Designing a minibinder against a NERD domain-containing protein

The target is a NERD domain-containing protein from Pseudomonadota, and the sequence used here may be a single domain of it. The site combines loops and helices near its C-terminus with several earlier segments, and offers both hydrophobic and charged side chains.

Target sequence: MNAWFQQHKLAYVGICQNKNSFATLFHGTAKRPDFLLLLPSLGMIAIDAKNYTPSRGELTLSLEEELKKALTFERLFRLPLWYAYCDKGNMGQNWYWISALKALEVGEVRDGSNGQFLAIKMEHFETIASPKDLAKLYTHTLPSLEKVAAGV

Starting binder, a helical design of 65 residues: MSLYEQVQDARIKVLENATSKNMRRYRRLGKKYAKKAVAEGTDENLSNLNRAVHEYKDVYFALMQ

Folding the sequences together gives this model.
């Protein structure tokens, strides 16, 4: 993802991943993102980069280890968190994006050997090939209030 | 009233009374505004969109609990 940001001259910061660079009080509760990206006029977003793995039109995220920690990050740091999946076949030129909130809304919960996970159909992802299209991500950050108020 | 102002009014209505009608109206107007703001793409529209999205998420997290 660094190469993609550099190629497009985006205003980003890589977050240090050294074991002692994230406070121990966050360990096990909040997700550490890989990058912060400043979108002009829109503001700052946090990004977690993932490798695309073919899985019959779906991508998966652990509920406990990924998504719950991503929500805790959004609450504590007051920044949106986006997952970005690299298309390895195109040398990182195409990225598939989904917000943590949308993943929770549209994902199908399944049981795995290491706990619950969400299976998310690729139709719910935004394909972003050009930086000018990043503003589209904001159209996907308005989850159902009625559904969450009802506890679903 | 502008579309942005309609979104702000819808937010206030949900804060006053979180009925299904008010919540659906807020989401519908928010989505409509987001599409318009992205399509027009001015600095002012995008700045207001960022504010509107953060306000929406504050309501979302408040209702989750």
């Amino acid at each position: 993802m660094n190469a993609w940001f550099q190629q497009h001259k985006l205003a980003y910061v890589g977050i240090c991943q050294n074991k002692n660079s994230f406070a121990t009080l966050f360990h096990g509760t909040a997700k550490r993102p890989d990058f912060l990206l400043l979108l002009p006029s829109l503001g700052m977003i946090a990004i977690d980069a993932k490798n695309y793995t073919p899985s019959r039109g779906e991508l998966t995220l652990s509920l406990e280890e990924e998504l719950k920690k991503a929500l805790t990050f959004e609450r504590l740091f007051r920044l949106p968190l986006w997952y970005a999946y690299c298309d390895k076949g195109n040398m990182g030129q195409n990225w598939y994006w989904i917000s943590a909130l949308k993943a929770l809304e549209v994902g199908e919960v399944r049981d795995g050997s290491n706990g619950q996970f969400l299976a998310i159909k690729m139709e719910h992802f935004e394909t972003i090939a050009s930086p000018k299209d990043l503003a589209k991500l904001y159209t996907h950050t308005l989850p159902s209030l009625e559904k969450v108020a009802a506890g679903v | 009233m502008s579309l942005y102002e309609q979104v702000q009014d819808a937010r206030i209505k949900v804060l006053e009374n979180a009925t299904s009608k008010n919540m659906r109206r807020y989401r519908r107007l928010g989505k409509k505004y987001a599409k318009k703001a992205v399509a027009e793409g001015t600095d002012e529209n995008l700045s207001n969109l960022n504010r509107a999205v953060h306000e929406y998420k504050d309501v979302y997290f408040a209702l989750m609990q």

Every structure described here, and every gain, loss or lack of change in binding, is computed rather than measured. Each design makes substitutions in the incumbent, the best binder so far.

If Y56I were made, would predicted binding suffer? Yes, severely. Binder Tyr56, in helix 3, rests against target Leu142, Pro143 and Leu145 and hydrogen bonds to the Pro143 backbone. With isoleucine, the binder cannot be placed reliably, probably because the shorter side chain supplies neither the ring's surface nor its hydroxyl.

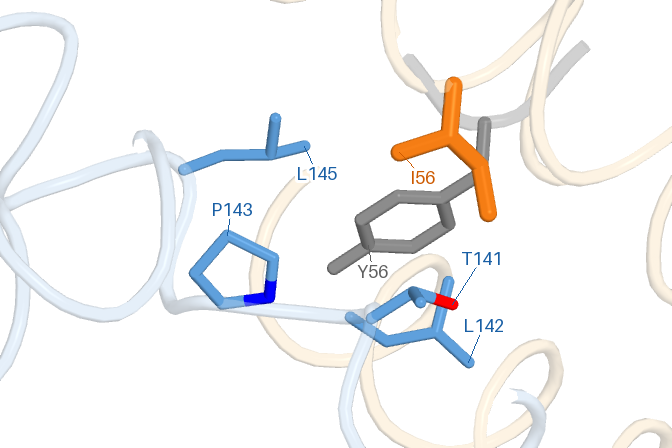
Y56I beside target Leu142, Pro143 and Leu145, with the old side chain gray, the new one orange and target residues blue. In every panel, a dashed line is a polar contact in that particular model; the description keeps to bonds found in a majority of the models.

Is modelled binding preserved, improved or reduced following K57F? Greatly reduced. Binder Lys57, in helix 3, forms a salt bridge with target Glu74 and touches Leu101. Phenylalanine meets target Pro80, Leu101 and Pro143, but the added packing apparently cannot replace a polar interaction.

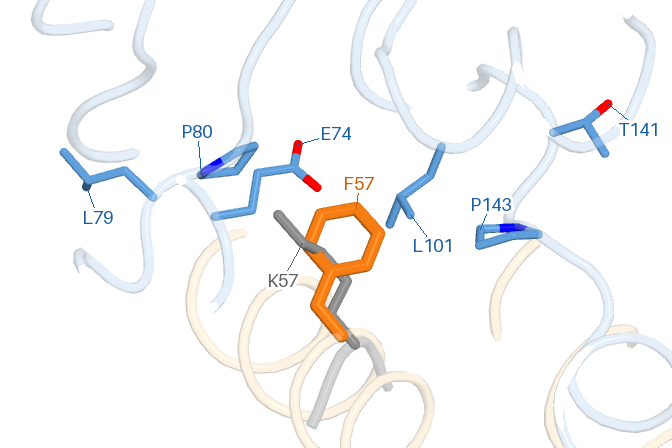
K57F with target Glu74, Pro80, Leu101 and Pro143.

Is binding predicted to be gained or reduced with L46I? Reduced, by a wide margin. Binder Leu46, early in helix 3, lies against target Ser41 and Leu42, whereas isoleucine yields no dependable complex. The two residues are the same size, so branching next to the backbone may spoil the fit or the helix.

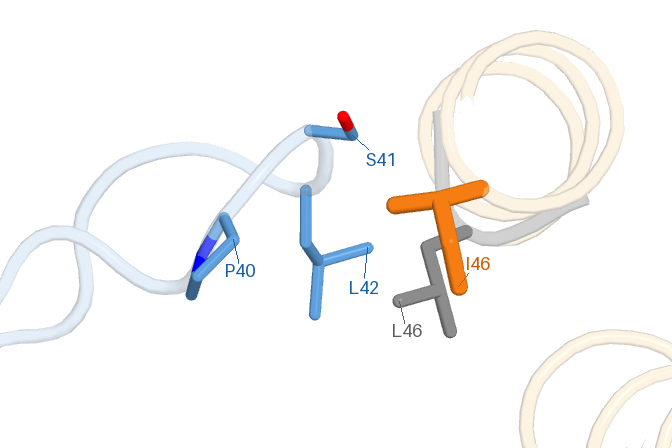
L46I with target Pro40, Ser41 and Leu42.

Would computed binding suffer if N50G were made? No, it would improve, and this design becomes the incumbent. Binder Asn50, in helix 3, touches target Leu42 and hydrogen bonds to its backbone, while glycine only grazes Leu42 and Tyr138. Binder Val38 gains target Thr139, but some contacts with target Ser41 and Leu71 disappear. The contacts do not readily explain the gain; perhaps removing the side chain lets the helices settle differently.

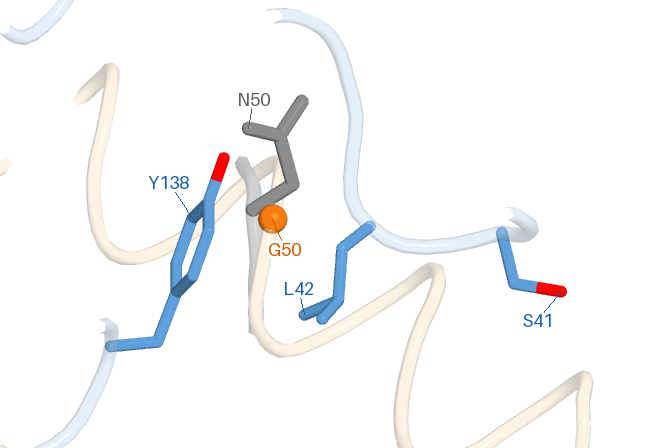
N50G with target Ser41, Leu42 and Tyr138.

Following D9E, K57H and F61Y, is predicted binding preserved, improved or reduced? Improved, and all three are carried forward. Binder His57 gives up the salt bridge to target Glu74, keeps Leu101 and hydrogen bonds to both the side chain and backbone of Thr141. A turn along helix 3, binder Phe61 touches target Glu74 and Arg75. Tyrosine also reaches Leu71 and Leu101, hydrogen bonds to Glu74 and bonds to Arg75 through its own backbone. Binder position 9, in helix 1, has no lasting contact either way. The new hydrogen bonds plausibly help, but no single substitution can take the credit.

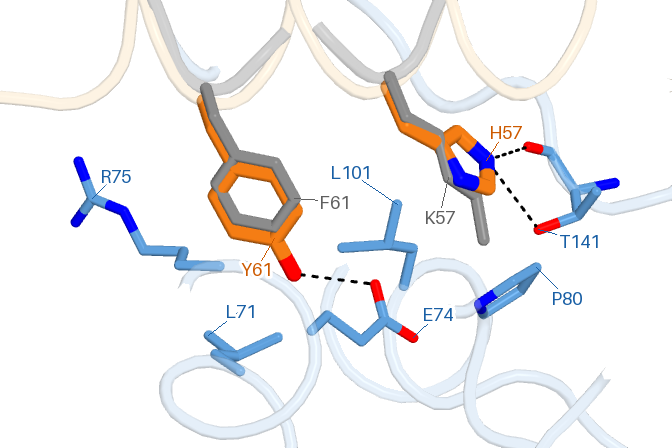
F61Y and K57H with target Leu71, Glu74, Arg75, Leu101 and Thr141.

Is modelled binding gained or reduced with T19S? Neither; it is about the same, and the incumbent stays. Neither threonine nor serine at this binder loop position makes steady contact with the target.

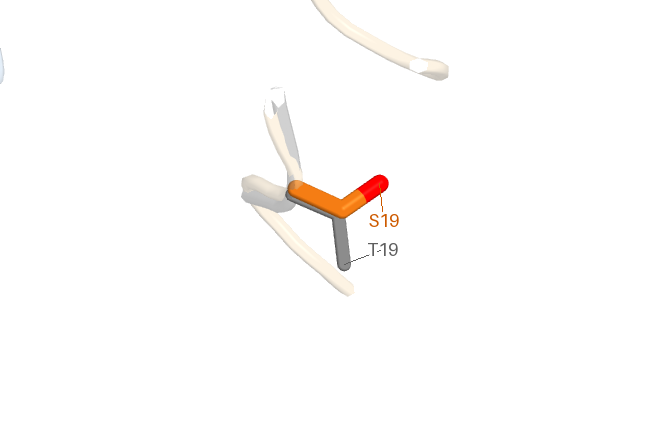
T19S, with no target residue near enough to draw.

If G30E, D58K and L63V were made, would binding be expected to suffer? Yes, badly. Binder Asp58, in helix 3, pairs with target Arg78, and lysine turns that attraction into a meeting of positive charges. Binder Glu30, in helix 2, leans on target Leu142, which glycine only brushes, and binder Val63 keeps leucine's contacts with target Leu145 and Ala149. Binder His57 also loses its bond to the target Thr141 backbone. Charge repulsion is a likely culprit, though it is not tested alone.

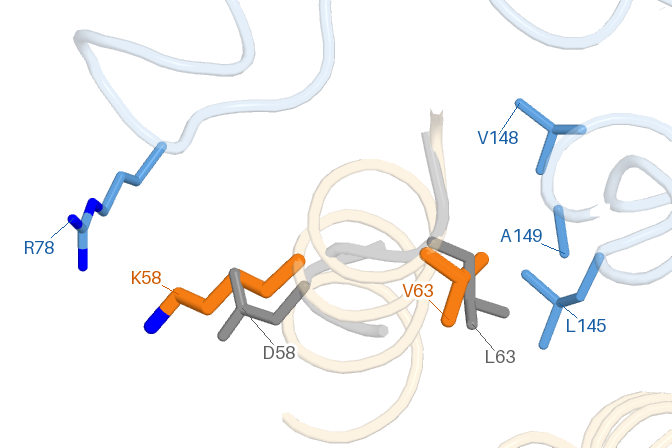
L63V and D58K with target Arg78, Leu145 and Ala149.

Does Y26L leave computed binding preserved, improved or reduced? Roughly preserved, so the incumbent keeps its tyrosine. Both side chains reach from binder helix 2 to target Leu145, suggesting that this contact does not need an aromatic ring.

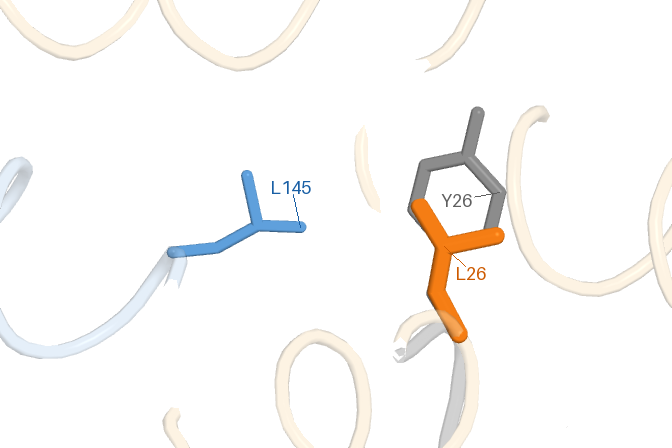
Y26L with target Leu145.

Is predicted binding gained or reduced with A34S, L63K and M64E? Sharply reduced. Binder Ala34, in helix 2, sits against target Thr139, which serine scarcely meets. Binder Lys63 keeps target Leu145 but loses Ala149, and binder Glu64 trades methionine's contact with target Val148 for a salt bridge to Arg75. Charges may be poor partners for this hydrophobic stretch of target helix, although the three effects cannot be separated.

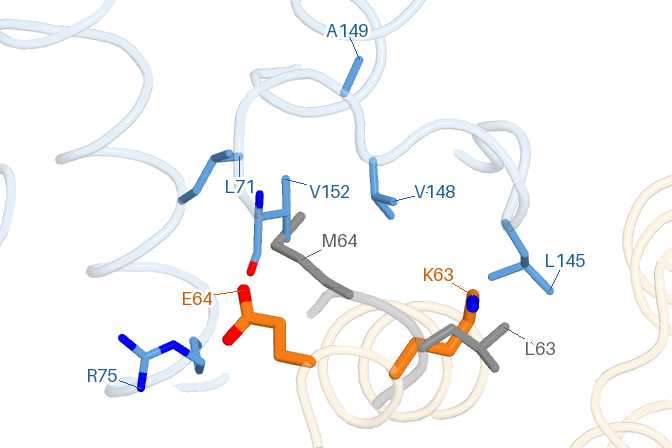
M64E and L63K with target Arg75, Leu145, Val148 and Ala149.

Would modelled binding suffer under S20N, L46F and Y61E? Yes, heavily, and no credible binding arrangement emerges. In the incumbent, binder Ser20 hydrogen bonds to target Glu146, binder Leu46 meets target Leu42, and binder Tyr61 bonds to target Glu74. Glutamate would replace that ring with a negative charge near Glu74, and phenylalanine might crowd Leu42, but any of the three could be responsible.

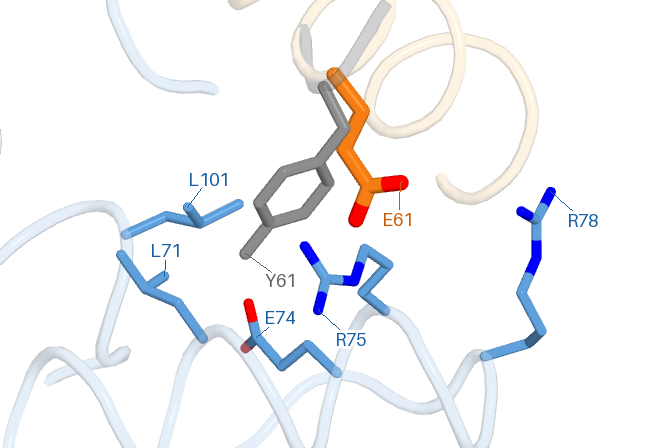
Y61E with target Leu71, Glu74, Arg75 and Leu101.

Is binding predicted to be preserved, improved or reduced after D43Q, Y60F and L63V? Much reduced. All three lie in binder helix 3. Gln43 loses aspartate's hydrogen bond to target Ser41. Phe60 keeps target Leu101, Leu145 and Val148 but loses Pro143, and Val63 here falls away from target Leu145 and Ala149. Binder His57 also loses its hydrogen bonds to target Thr141, so several losses may be adding up.

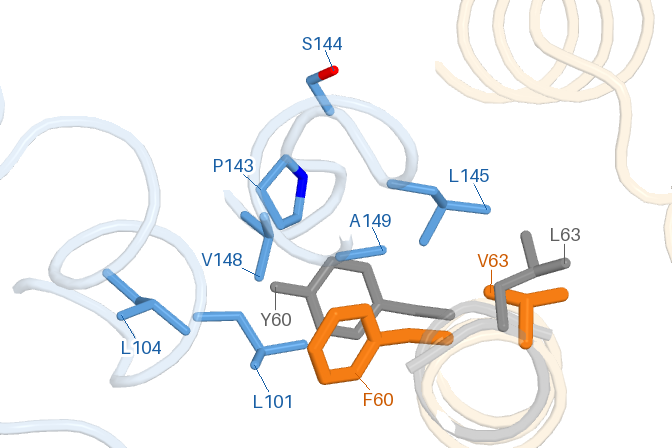
Y60F and L63V with target Leu101, Pro143, Leu145, Val148 and Ala149.

Is computed binding gained or reduced with Y56D? Reduced drastically, leaving the binder's placement uncertain. Aspartate is small and charged, a poor match for target Leu142, Pro143 and Leu145, and probably too short for tyrosine's bond to the Pro143 backbone. Together with Y56I, this suggests that neither hydrophobicity nor polarity alone is enough here.

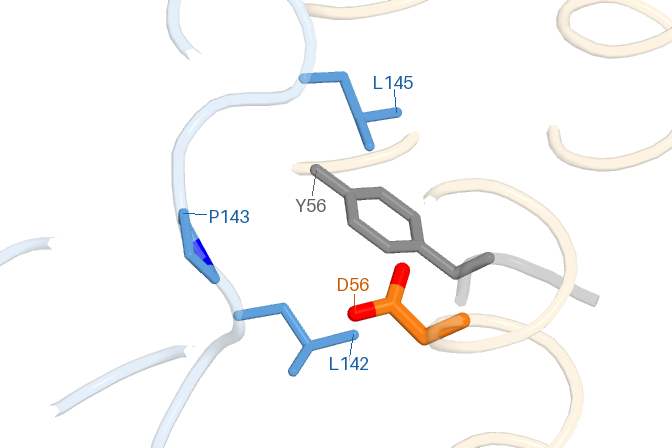
Y56D with target Leu142, Pro143 and Leu145.

If M23Y, R24Y and R27H were made, would predicted binding suffer? Yes, greatly, with no trustworthy complex. In the incumbent's helix 2, Met23 covers target Leu145, Glu146 and Ala149, and Arg24 forms a salt bridge with target Glu146. Binder Arg27 pairs with target Glu105 and bonds to the Leu142 backbone. Replacing these flexible side chains with rings probably costs both fit and charge pairing, in unknown proportions.

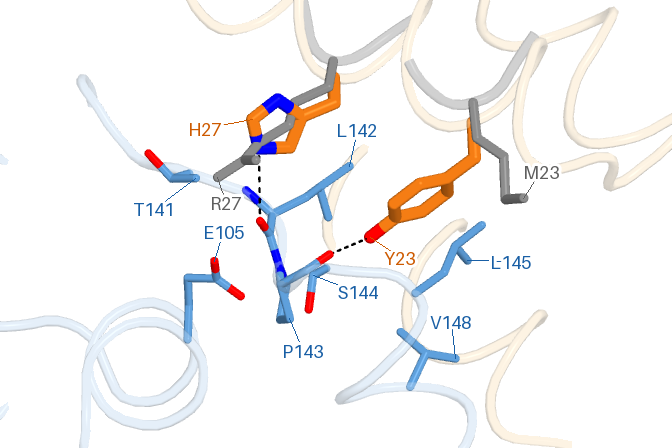
R27H and M23Y with target Glu105, Leu142, Pro143 and Leu145.

Is modelled binding preserved, improved or reduced following L49Y? Reduced. Binder Leu49, in helix 3, nestles against target Leu42 and Tyr138. Tyrosine keeps both and adds a hydrogen bond to the Tyr138 backbone. Other contacts are reshuffled: despite some gains, binder Lys31 loses target Leu142, and binder Val38 loses target Ala135 and Lys136. The larger ring may push helix 2 out of place.

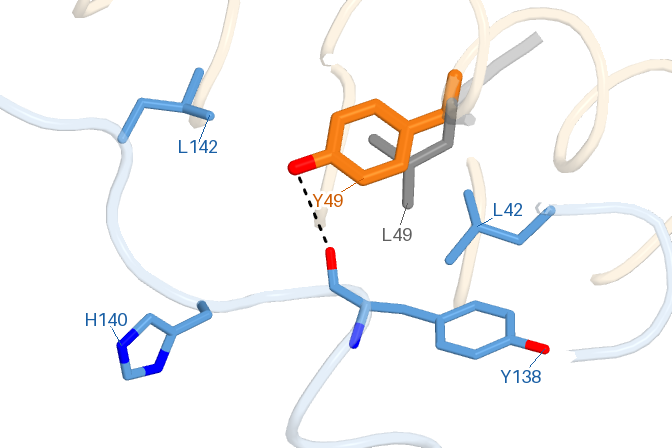
L49Y with target Leu42, Tyr138 and Leu142.

Is binding expected to be gained or reduced with M64F? Reduced. Met64, in the binder's C-terminal loop, touches target Val148. Phenylalanine retains that contact and adds target Arg75, while binder Leu63 gains Val148 and the distant binder Val38 loses target Lys136. These shifts offer no clear explanation.

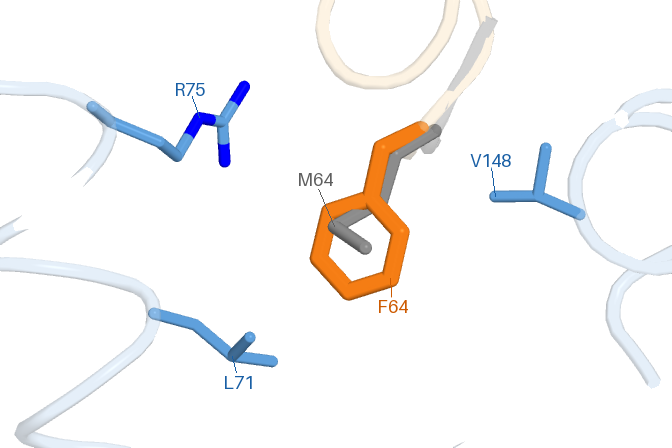
M64F with target Leu71, Arg75 and Val148.

Would computed binding suffer with R24Y, A34T and H57A? Yes, it would. Binder Tyr24 loses arginine's salt bridge to target Glu146, and binder Ser20 lets go of that residue too. Binder Ala57 gives up histidine's contacts with target Leu101 and Thr141. Binder Thr34 adds target Tyr138 to alanine's contact with Thr139. The lost polar interactions seem the likeliest cause, though no substitution is isolated.

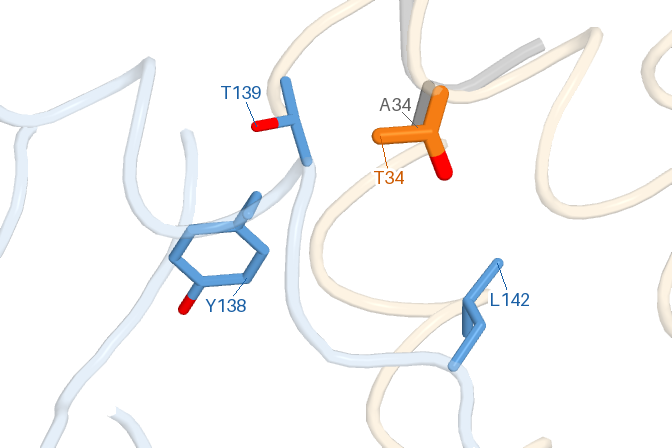
A34T with target Tyr138, Thr139 and Leu142.

Is predicted binding preserved, improved or reduced following Y61R? Strongly reduced. Binder Arg61 still lies against target Glu74 and Arg75, but lacks tyrosine's hydrogen bonds and its packing with Leu71 and Leu101. It also brings a positive charge close to target Arg78, which probably compounds the loss.

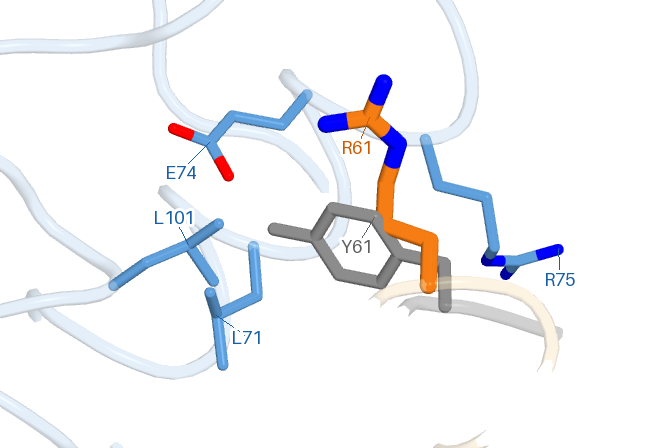
Y61R with target Leu71, Glu74, Arg75 and Leu101.

The best design overall carries D9E, N50G, K57H and F61Y. It is predicted to bind far better than the starting binder, and its interface is modelled with confidence.

Final sequence: MSLYEQVQEARIKVLENATSKNMRRYRRLGKKYAKKAVAEGTDENLSNLGRAVHEYHDVYYALMQ

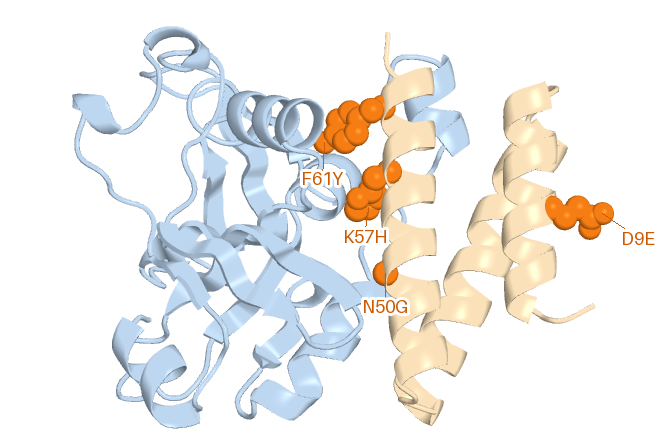
The whole final complex, with the target pale blue, the binder pale orange and side chains that differ from the start as orange spheres.

The predictions favor a binder whose helix 3 combines aromatic packing with hydrogen bonds: Tyr56 at target Pro143, His57 at target Thr141 and Tyr61 at target Glu74, with Tyr60 resting on target Leu101 and Val148. Earlier in that helix, they favor leucines at 46 and 49 against target Leu42, and glycine over asparagine at 50. On evidence mostly from combined substitutions, they also favor hydrophobic Met23, Leu63 and Met64 along the target's C-terminal helix, and binder Arg24, Arg27 and Asp58 opposite target Glu146, Glu105 and Arg78, respectively.

Binder positions 19 and 26 tolerate the substitutions tried. The predictions argue against shortening binder Tyr56, putting isoleucine at 46 or phenylalanine at 57, adding aromatic bulk at 49 or 64, and placing positive charge near target Arg78.